# Side-chain replacements in a nanobody directed at an iron-molybdenum cofactor biosynthesis protein

A helical tyrosine marked the site examined here, alongside neighbouring strands and loops of the dinitrogenase iron-molybdenum cofactor biosynthesis protein from Methanomicrobiales. All structures and binding effects described were predicted by computation, and none was measured experimentally.

Target sequence: MRICITSKGTDPQDPVEERFGRSPYFLIIDQKTGKWTAVTNPVAADVGGVGPRAAQLLVDNDVSVVITGNVGGNARTALESAGIDVFLVREAATAASAYELYQKGSLQPLF

Starting nanobody (VHH) sequence: EVQLVESGGGLVQAGGSLRLSCVASGITISDHSMAWYRQPPGNERDWVATIIDSDTYYADSVKGRFTVSRDNAKNTLYLQMNSLEPEDTATYYCWDVLNVIWGQGTLVTVSS

Computed backbone of the complex, before any changes:
Amino acid sequence: MRICITSKGTDPQDPVEERFGRSPYFLIIDQKTGKWTAVTNPVAADVGGVGPRAAQLLVDNDVSVVITGNVGGNARTALESAGIDVFLVREAATAASAYELYQKGSLQPLF
Amino acid sequence: EVQLVESGGGLVQAGGSLRLSCVASGITISDHSMAWYRQPPGNERDWVATIIDSDTYYADSVKGRFTVSRDNAKNTLYLQMNSLEPEDTATYYCWDVLNVIWGQGTLVTVSS
Repeated sequence: MRICITSKGTDPQDPVEERFGRSPYFLIIDQKTGKWTAVTNPVAADVGGVGPRAAQLLVDNDVSVVITGNVGGNARTALESAGIDVFLVREAATAASAYELYQKGSLQPLF
Repeated sequence: EVQLVESGGGLVQAGGSLRLSCVASGITISDHSMAWYRQPPGNERDWVATIIDSDTYYADSVKGRFTVSRDNAKNTLYLQMNSLEPEDTATYYCWDVLNVIWGQGTLVTVSS
């Protein structure tokens, strides 16, 4: 299972980015291997439609779960339609610490 | 302050066995996803095995020959390596997924 955290940087110890569609990086953890992969979000600076397009990028990377600070309405619809679960992290924690909270069942789902 | 120290590497004949240890300090390994990786000479680190709670996962190249386990009382991660092949020659690293930290590595050399 591949889990994405929206991040301000490419290192799992970098801060979480609160915004989903405008996140500069997606940090993806492969739960099976424990491998972190950083993916640059090419739509982060675009003028519109960034949420659904970012959701498609996660589909293309086989992501099943997103951990982020907030998700706009169109992005939420895209993620739900793709079967991607969304969990909210409320503080600017690192990607690694957000993943730890998810593993412990401490994050709230978006619904 | 988190440290991972691997040991148990050495020279072994093909078909032989070794058990690697990774002693952790500054964390409780039962609370963390822990993995073994290896770096063959001149190559990148490759995933070998992962333990999450009681679940274990293995790379296809080692499945059936290697076993990852941990002893929570000793705060130690193990890799039992059986039926060793020359292709298993590498520096073996223990990996803490959450702290994003590697051990120093232990060299395993498998001779033909």

Residues were numbered sequentially along each chain, not by an antibody scheme. In the starting model, CDR3 placed L98 against target Y99 and E100, V97 against target I29 and G34, and V100 against target P12 and Q13. Binder Y37, W47, T50, I52, Y57 and W95 gathered around the target segment from Q31 to G34, while binder S33 hydrogen-bonded to target Q103. Each variant was made from the working design, the best sequence up to that point.

## 1. V97L+N99K

The CDR3 pair V97L+N99K was predicted to weaken binding. Valine had rested on target I29 and G34 and formed a backbone hydrogen bond to W36, whereas leucine only grazed target A96 and Q103. Binder K99 gained a backbone hydrogen bond to target Q13, but the pose shifted and binder S33 and Y37 changed partners. The longer leucine may have fitted poorly against the strands, although neither replacement was tested alone.

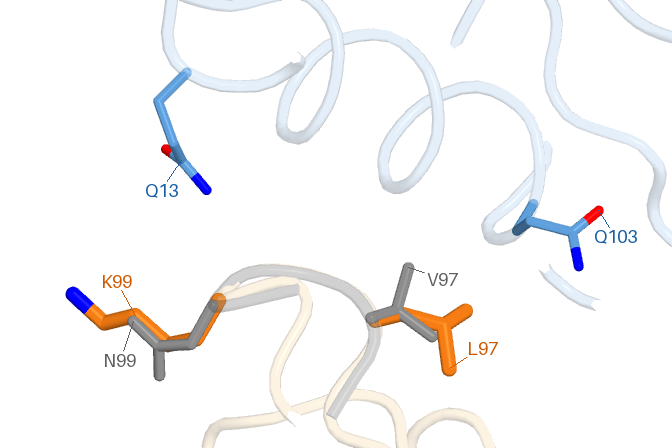
V97L+N99K near target Q13 and Q103, with the old binder laid onto the new pose, old side chains in gray, new ones in orange and target residues in blue. Only one of the repeated predictions is pictured each time, with dashes for its possible hydrogen bonds; the text follows the consensus of the predictions, so the two can differ.

## 2. S33Y+L98F

S33Y+L98F was expected to reduce affinity. In CDR1, tyrosine kept serine's hydrogen bond to target Q103 and also packed against it, while F98 extended leucine's contacts to that same glutamine. Binder V97 reached target Y99 but lost its backbone bond to W36. The added packing did not account for the decline, and the starting sequence remained the working design.

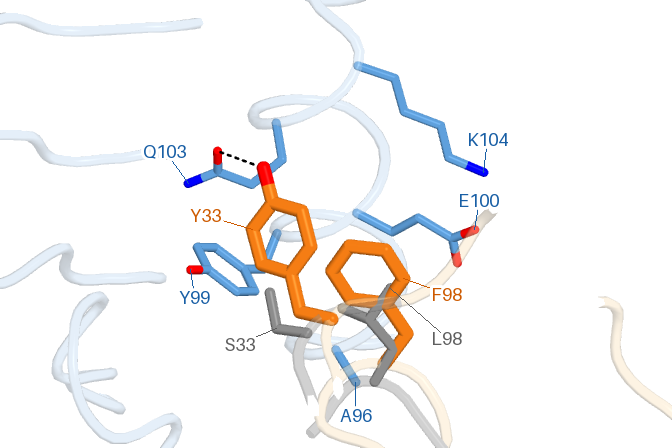
S33Y+L98F beside target A96, Y99, E100, Q103 and K104.

## 3. Y57D+N99R

Predicted binding diminished with Y57D+N99R. Binder Y57 in CDR2 had lain against target K32, and N99 had only brushed target Q13. The variant could not be placed reliably, so there was no evidence that aspartate paired with the lysine. Loss of the aromatic surface was a plausible cause, but the arginine could also have contributed.

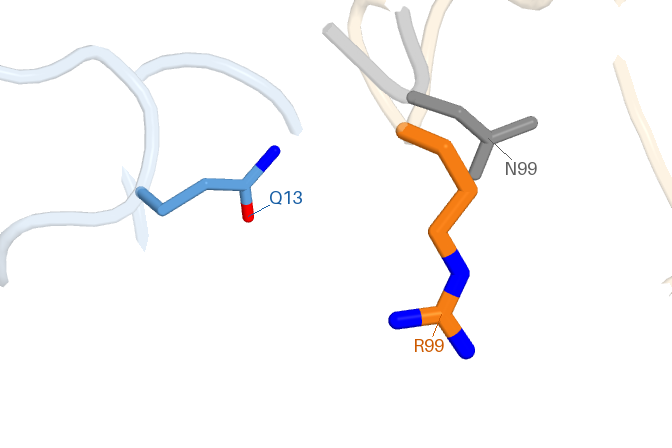
N99R beside target Q13.

## 4. V97Y+L98F

Introducing V97Y+L98F was predicted to weaken binding greatly. The original CDR3 residues had spanned the target's strands and helix, and no dependable pose emerged with rings at both positions. Tyrosine may have been too bulky for the space valine occupied beside target I29 and G34.

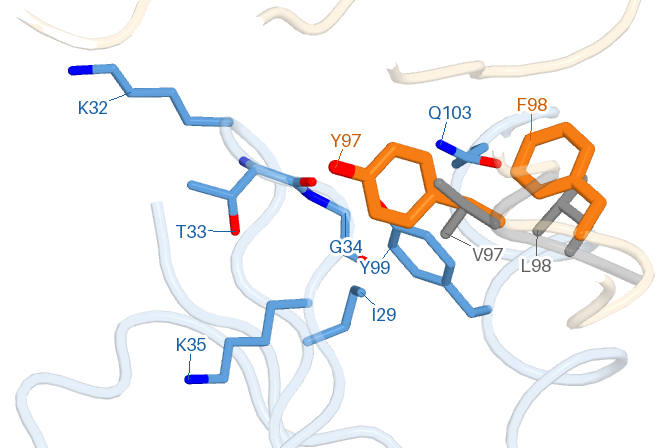
V97Y+L98F laid onto the earlier pose, near target I29, G34, Y99 and Q103.

## 5. S33Y

S33Y alone was expected to reduce affinity sharply. The small serine had hydrogen-bonded to target Q103, whereas the tyrosine variant had no reliable arrangement on the target. A large ring therefore seemed poorly tolerated here, although the penalty had been milder alongside L98F in variant 2.

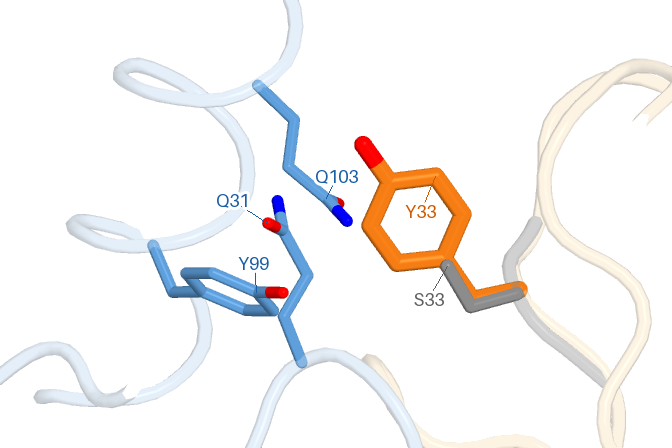
S33Y laid onto the earlier pose, near target Q31, Y99 and Q103.

## 6. T50Y+V100M

T50Y+V100M was predicted to diminish binding substantially. In CDR2, T50 had packed against target K32 and hydrogen-bonded to its backbone, while V100 had covered target P12 and Q13. Both compact, branched residues gave way to longer ones, and the pose became uncertain. Crowding at either position could have been responsible.

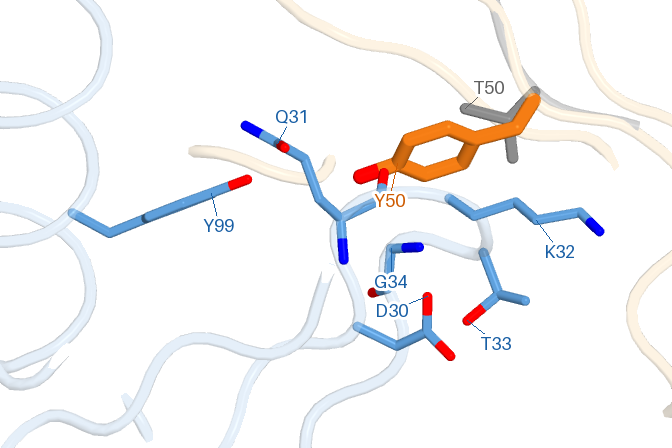
T50Y laid onto the earlier pose, near target D30 to G34 and Y99.

## 7. L98F

L98F alone was predicted to strengthen binding. Phenylalanine retained leucine's contacts with target Y99 and E100 and added Q103, suggesting that its broad ring covered the helix more fully. Binder I52 also gained packing against target Q103, and V97 against target Y99, although binder S33 lost its hydrogen bond. This variant became the working design, and its result pointed to the accompanying replacements as the likely liabilities in variants 2 and 4.

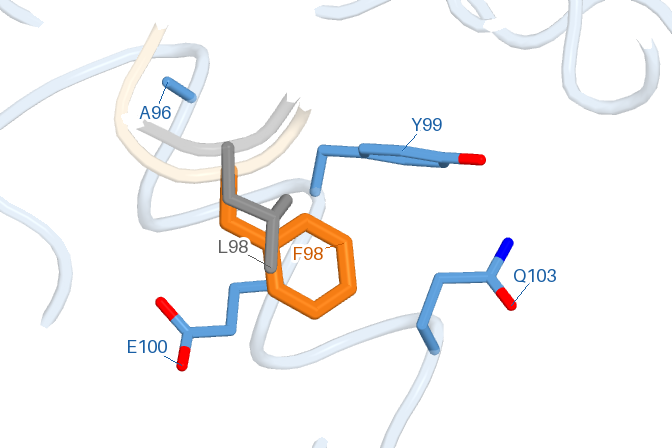
L98F beside target A96, Y99, E100 and Q103.

## 8. H32R

The CDR1 replacement H32R was expected to reduce affinity markedly. Histidine had scarcely reached target E100, whereas arginine formed a salt bridge with it, and binder I52 moved from target Q103 to Q31. These contacts did not readily explain so large a loss. An exposed charge pair can, however, fail to repay the cost of shedding water and immobilizing a long side chain.

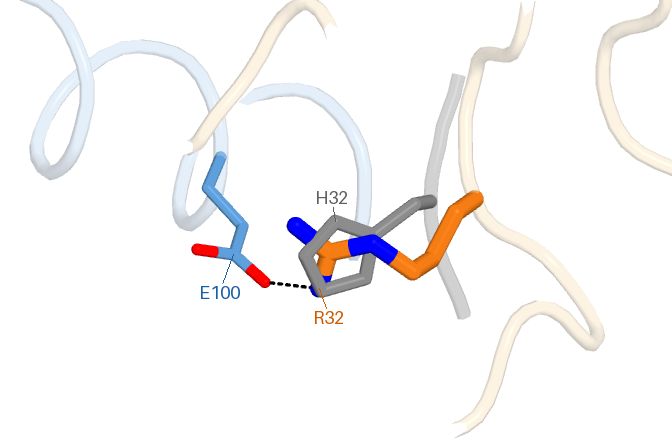
H32R beside target E100.

## 9. A35H

A35H, also in CDR1, was predicted to weaken binding. Alanine's marginal contact with target T33 became an equally marginal one with Q103 as the pose shifted. Binder D31 and S33 gained hydrogen bonds to the helix, but Y37 and T50 lost theirs to the target loop backbone, and W47 left target T33. The larger residue apparently displaced the nanobody from the loop without adequate compensation.

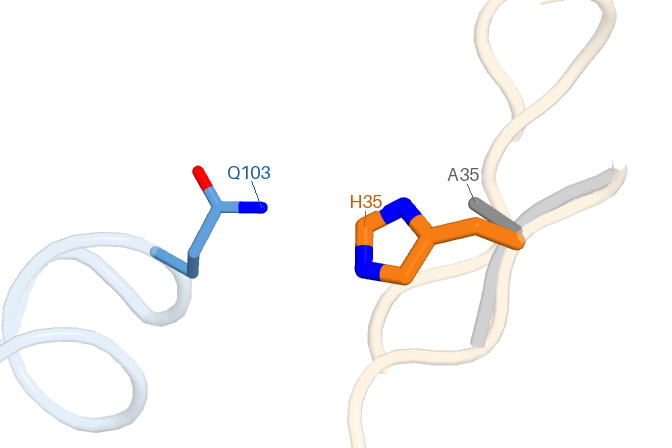
A35H near target Q103, with the old binder laid onto the new pose.

## 10. D31W+W95H

With D31W+W95H, predicted binding diminished steeply. Binder D31 had lain at the fringe near target K104, while W95 in CDR3 had hydrogen-bonded to the backbone of target G34. No trustworthy pose remained. Histidine may have been too short to preserve that bond, but its effect could not be separated from the added bulk in CDR1.

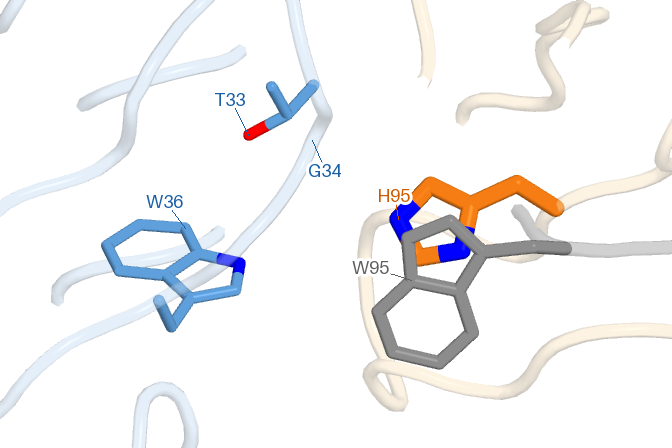
W95H near target T33, G34 and W36.

## 11. Y57T

Y57T was predicted to weaken binding severely. Tyrosine had packed against target K32, and with threonine the complex could not be modelled with confidence. This isolated replacement suggested that the ring supplied a surface for the lysine's hydrocarbon chain that a short polar residue could not, consistent with variant 3.

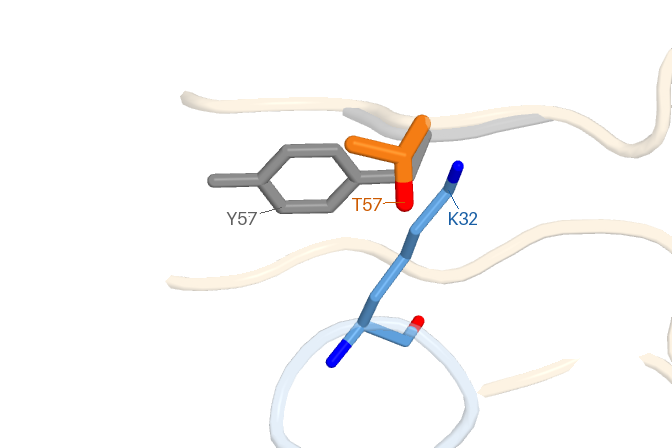
Y57T laid onto the earlier pose, beside target K32.

## 12. I29V+I52V

I29V+I52V was expected to leave affinity essentially unchanged. Binder position 29 in CDR1 made no persistent target contact with either residue, and V52 in CDR2 preserved isoleucine's packing against target Q103. Modest shortening thus appeared tolerable, but the replacements were not carried forward.

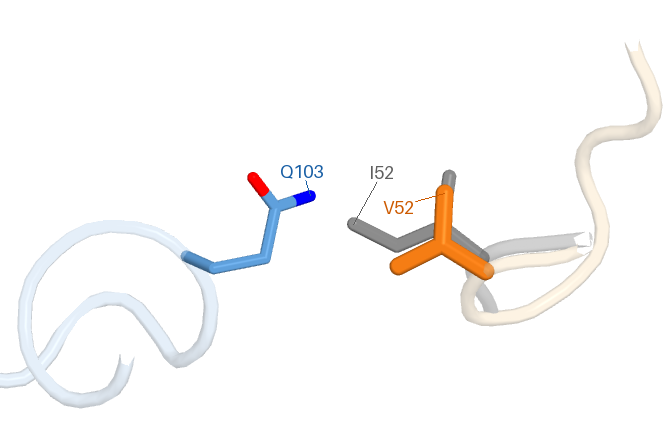
I52V beside target Q103.

## 13. Y57R+F98T

Y57R+F98T was predicted to diminish binding greatly. It removed the rings that had met target K32 and the helix, leaving no credible pose. Arginine would bring positive charge near the lysine, and threonine would cover less of the helix, so either could have contributed.

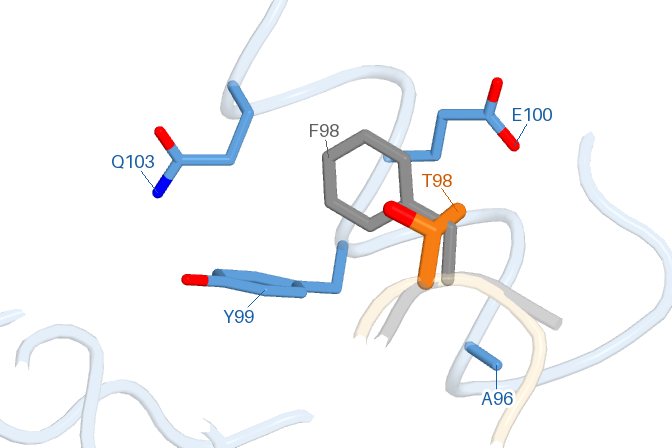
F98T laid onto the earlier pose, near target A96, Y99, E100 and Q103.

## 14. D55S+N99S

D55S+N99S was expected to enhance affinity. Position 55 in CDR2 had no stable target contact before or after. Binder N99 by now formed a backbone hydrogen bond to target Q13, which serine retained. The contacts therefore did not explain the gain, and neither replacement could be credited alone. Both joined L98F in the working design.

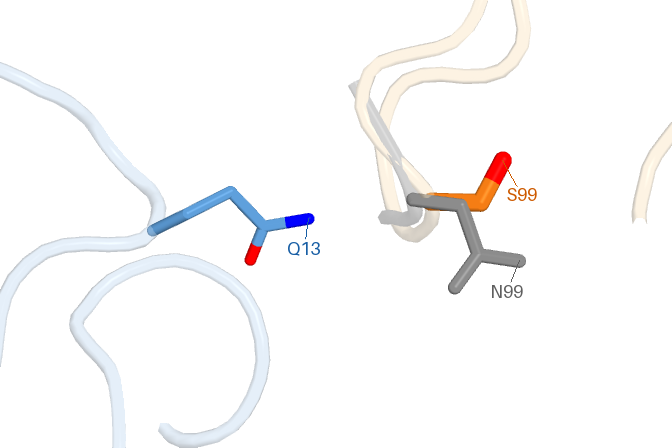
N99S beside target Q13.

## 15. V100S

Binding was predicted to weaken sharply with V100S. Valine had sat against target P12 and Q13, whereas the serine variant lacked a dependable pose. A small hydroxyl-bearing side chain probably made a poor substitute for nonpolar packing against the proline ring.

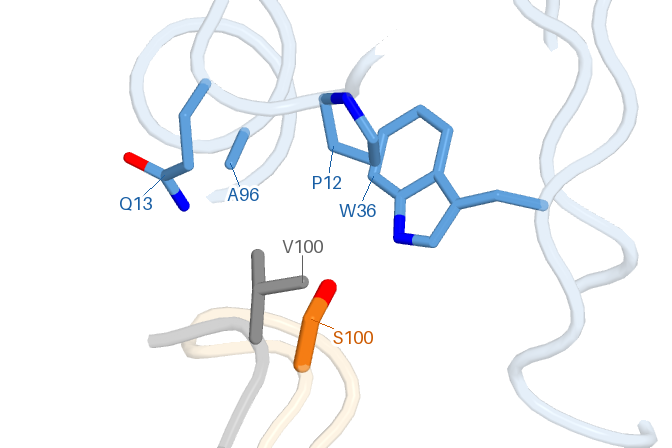
V100S near target P12, Q13, W36 and A96.

## 16. F98L

The reversion F98L was expected to reduce affinity substantially. Leucine still met target Y99 and E100 but no longer reached Q103, and binder V100 lost contact with target Q13. Binder V97 gained packing and a backbone hydrogen bond with target W36, evidently too little to compensate. Together with variant 7, this supported a preference for the broader ring against the helix.

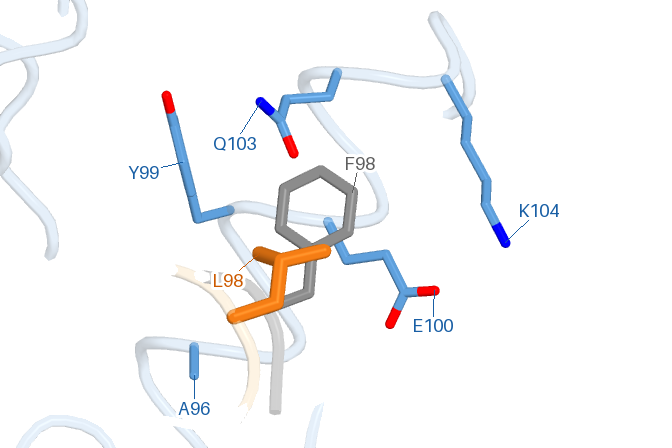
F98L beside target A96, Y99, E100, Q103 and K104.

## 17. I52D+F98N

I52D+F98N was predicted to diminish binding severely. Both original residues had offered nonpolar surfaces to target Q103, with F98 also covering target Y99 and E100. Their polar successors yielded no reliable complex, plausibly because they were costly to bury and supplied less packing.

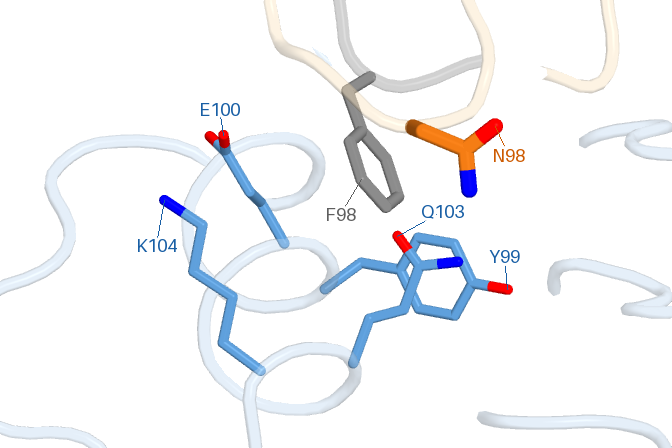
F98N near target Y99, E100, Q103 and K104.

## 18. I52D+F98L

For I52D+F98L, the prediction was greatly weakened binding. The residues packed around target Q103 were again replaced, and the pose was unresolved. F98L alone had been very unfavourable yet retained a defined pose, suggesting that a charge at binder position 52 added to the disruption.

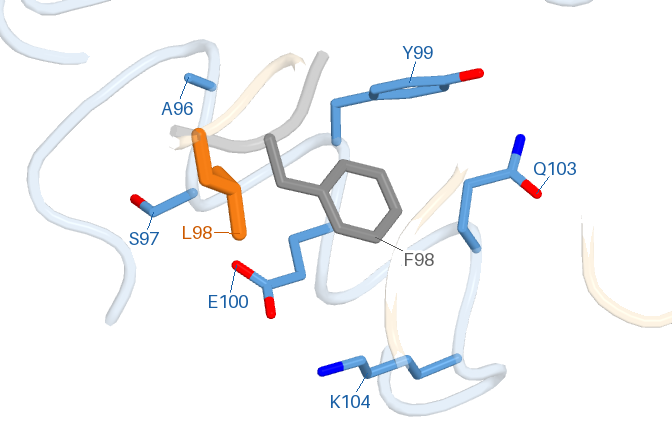
F98L laid onto the earlier pose, near target A96, Y99, E100 and Q103.

## 19. Y57N+V100I

Y57N+V100I was expected to reduce affinity markedly. The original residues had contacted target K32 and the P12 and Q13 loop, respectively, and the variant could not be positioned with confidence. Loss of the ring matched the other results at position 57, but the effect of isoleucine remained unknown.

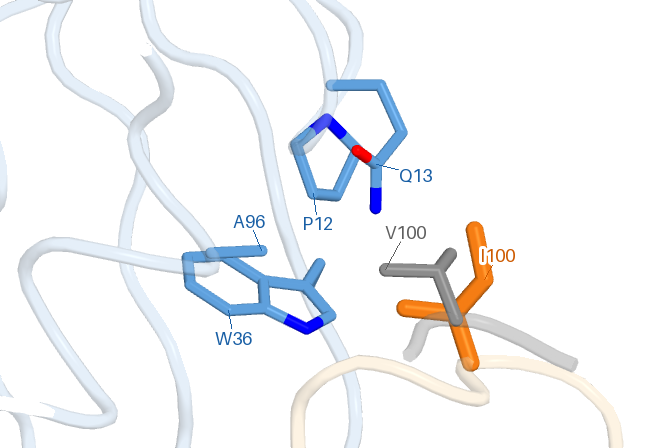
V100I near target P12, Q13, W36 and A96.

## The resulting design and the preferences of the site

The best design was variant 14, which carried D55S+L98F+N99S relative to the start. It was predicted to bind far more strongly than the starting nanobody, and its interface was modelled with confidence.

Final sequence: EVQLVESGGGLVQAGGSLRLSCVASGITISDHSMAWYRQPPGNERDWVATIIDSSTYYADSVKGRFTVSRDNAKNTLYLQMNSLEPEDTATYYCWDVFSVIWGQGTLVTVSS

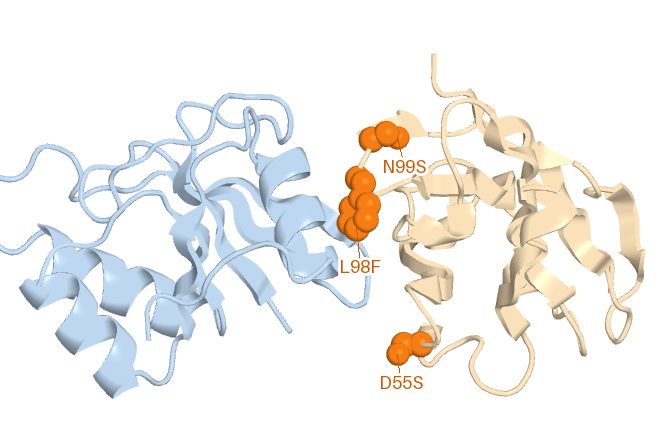
The final complex, with the target in pale blue, the binder in pale orange and the side chains of D55S+L98F+N99S as orange spheres.

Against the target helix, the predictions favoured phenylalanine at binder position 98, covering target Y99, E100 and Q103, supported by isoleucine or valine at 52. They favoured keeping compact nonpolar valines at binder positions 97 and 100, facing the target's strands and its P12 loop, respectively. Around target K32 to G34, the preferred binder retained aromatic packing from W47 and Y57, together with hydrogen bonds from Y37, T50 and W95 to the target backbone. Serines at binder positions 55 and 99 were favoured as a pair, for reasons the contacts did not reveal.

The predictions disfavoured the larger residues tried at CDR1 positions 32, 33 and 35, removal of the ring at 57 or 98, and serine at 100. Bulk at 50 or 97, charge at 52 and histidine at 95 were also suspect, although tested only in combinations. Overall, the models favoured fuller packing on the helix with the hold on the target loops preserved, and a new salt bridge or hydrogen bond did not by itself signal better predicted binding.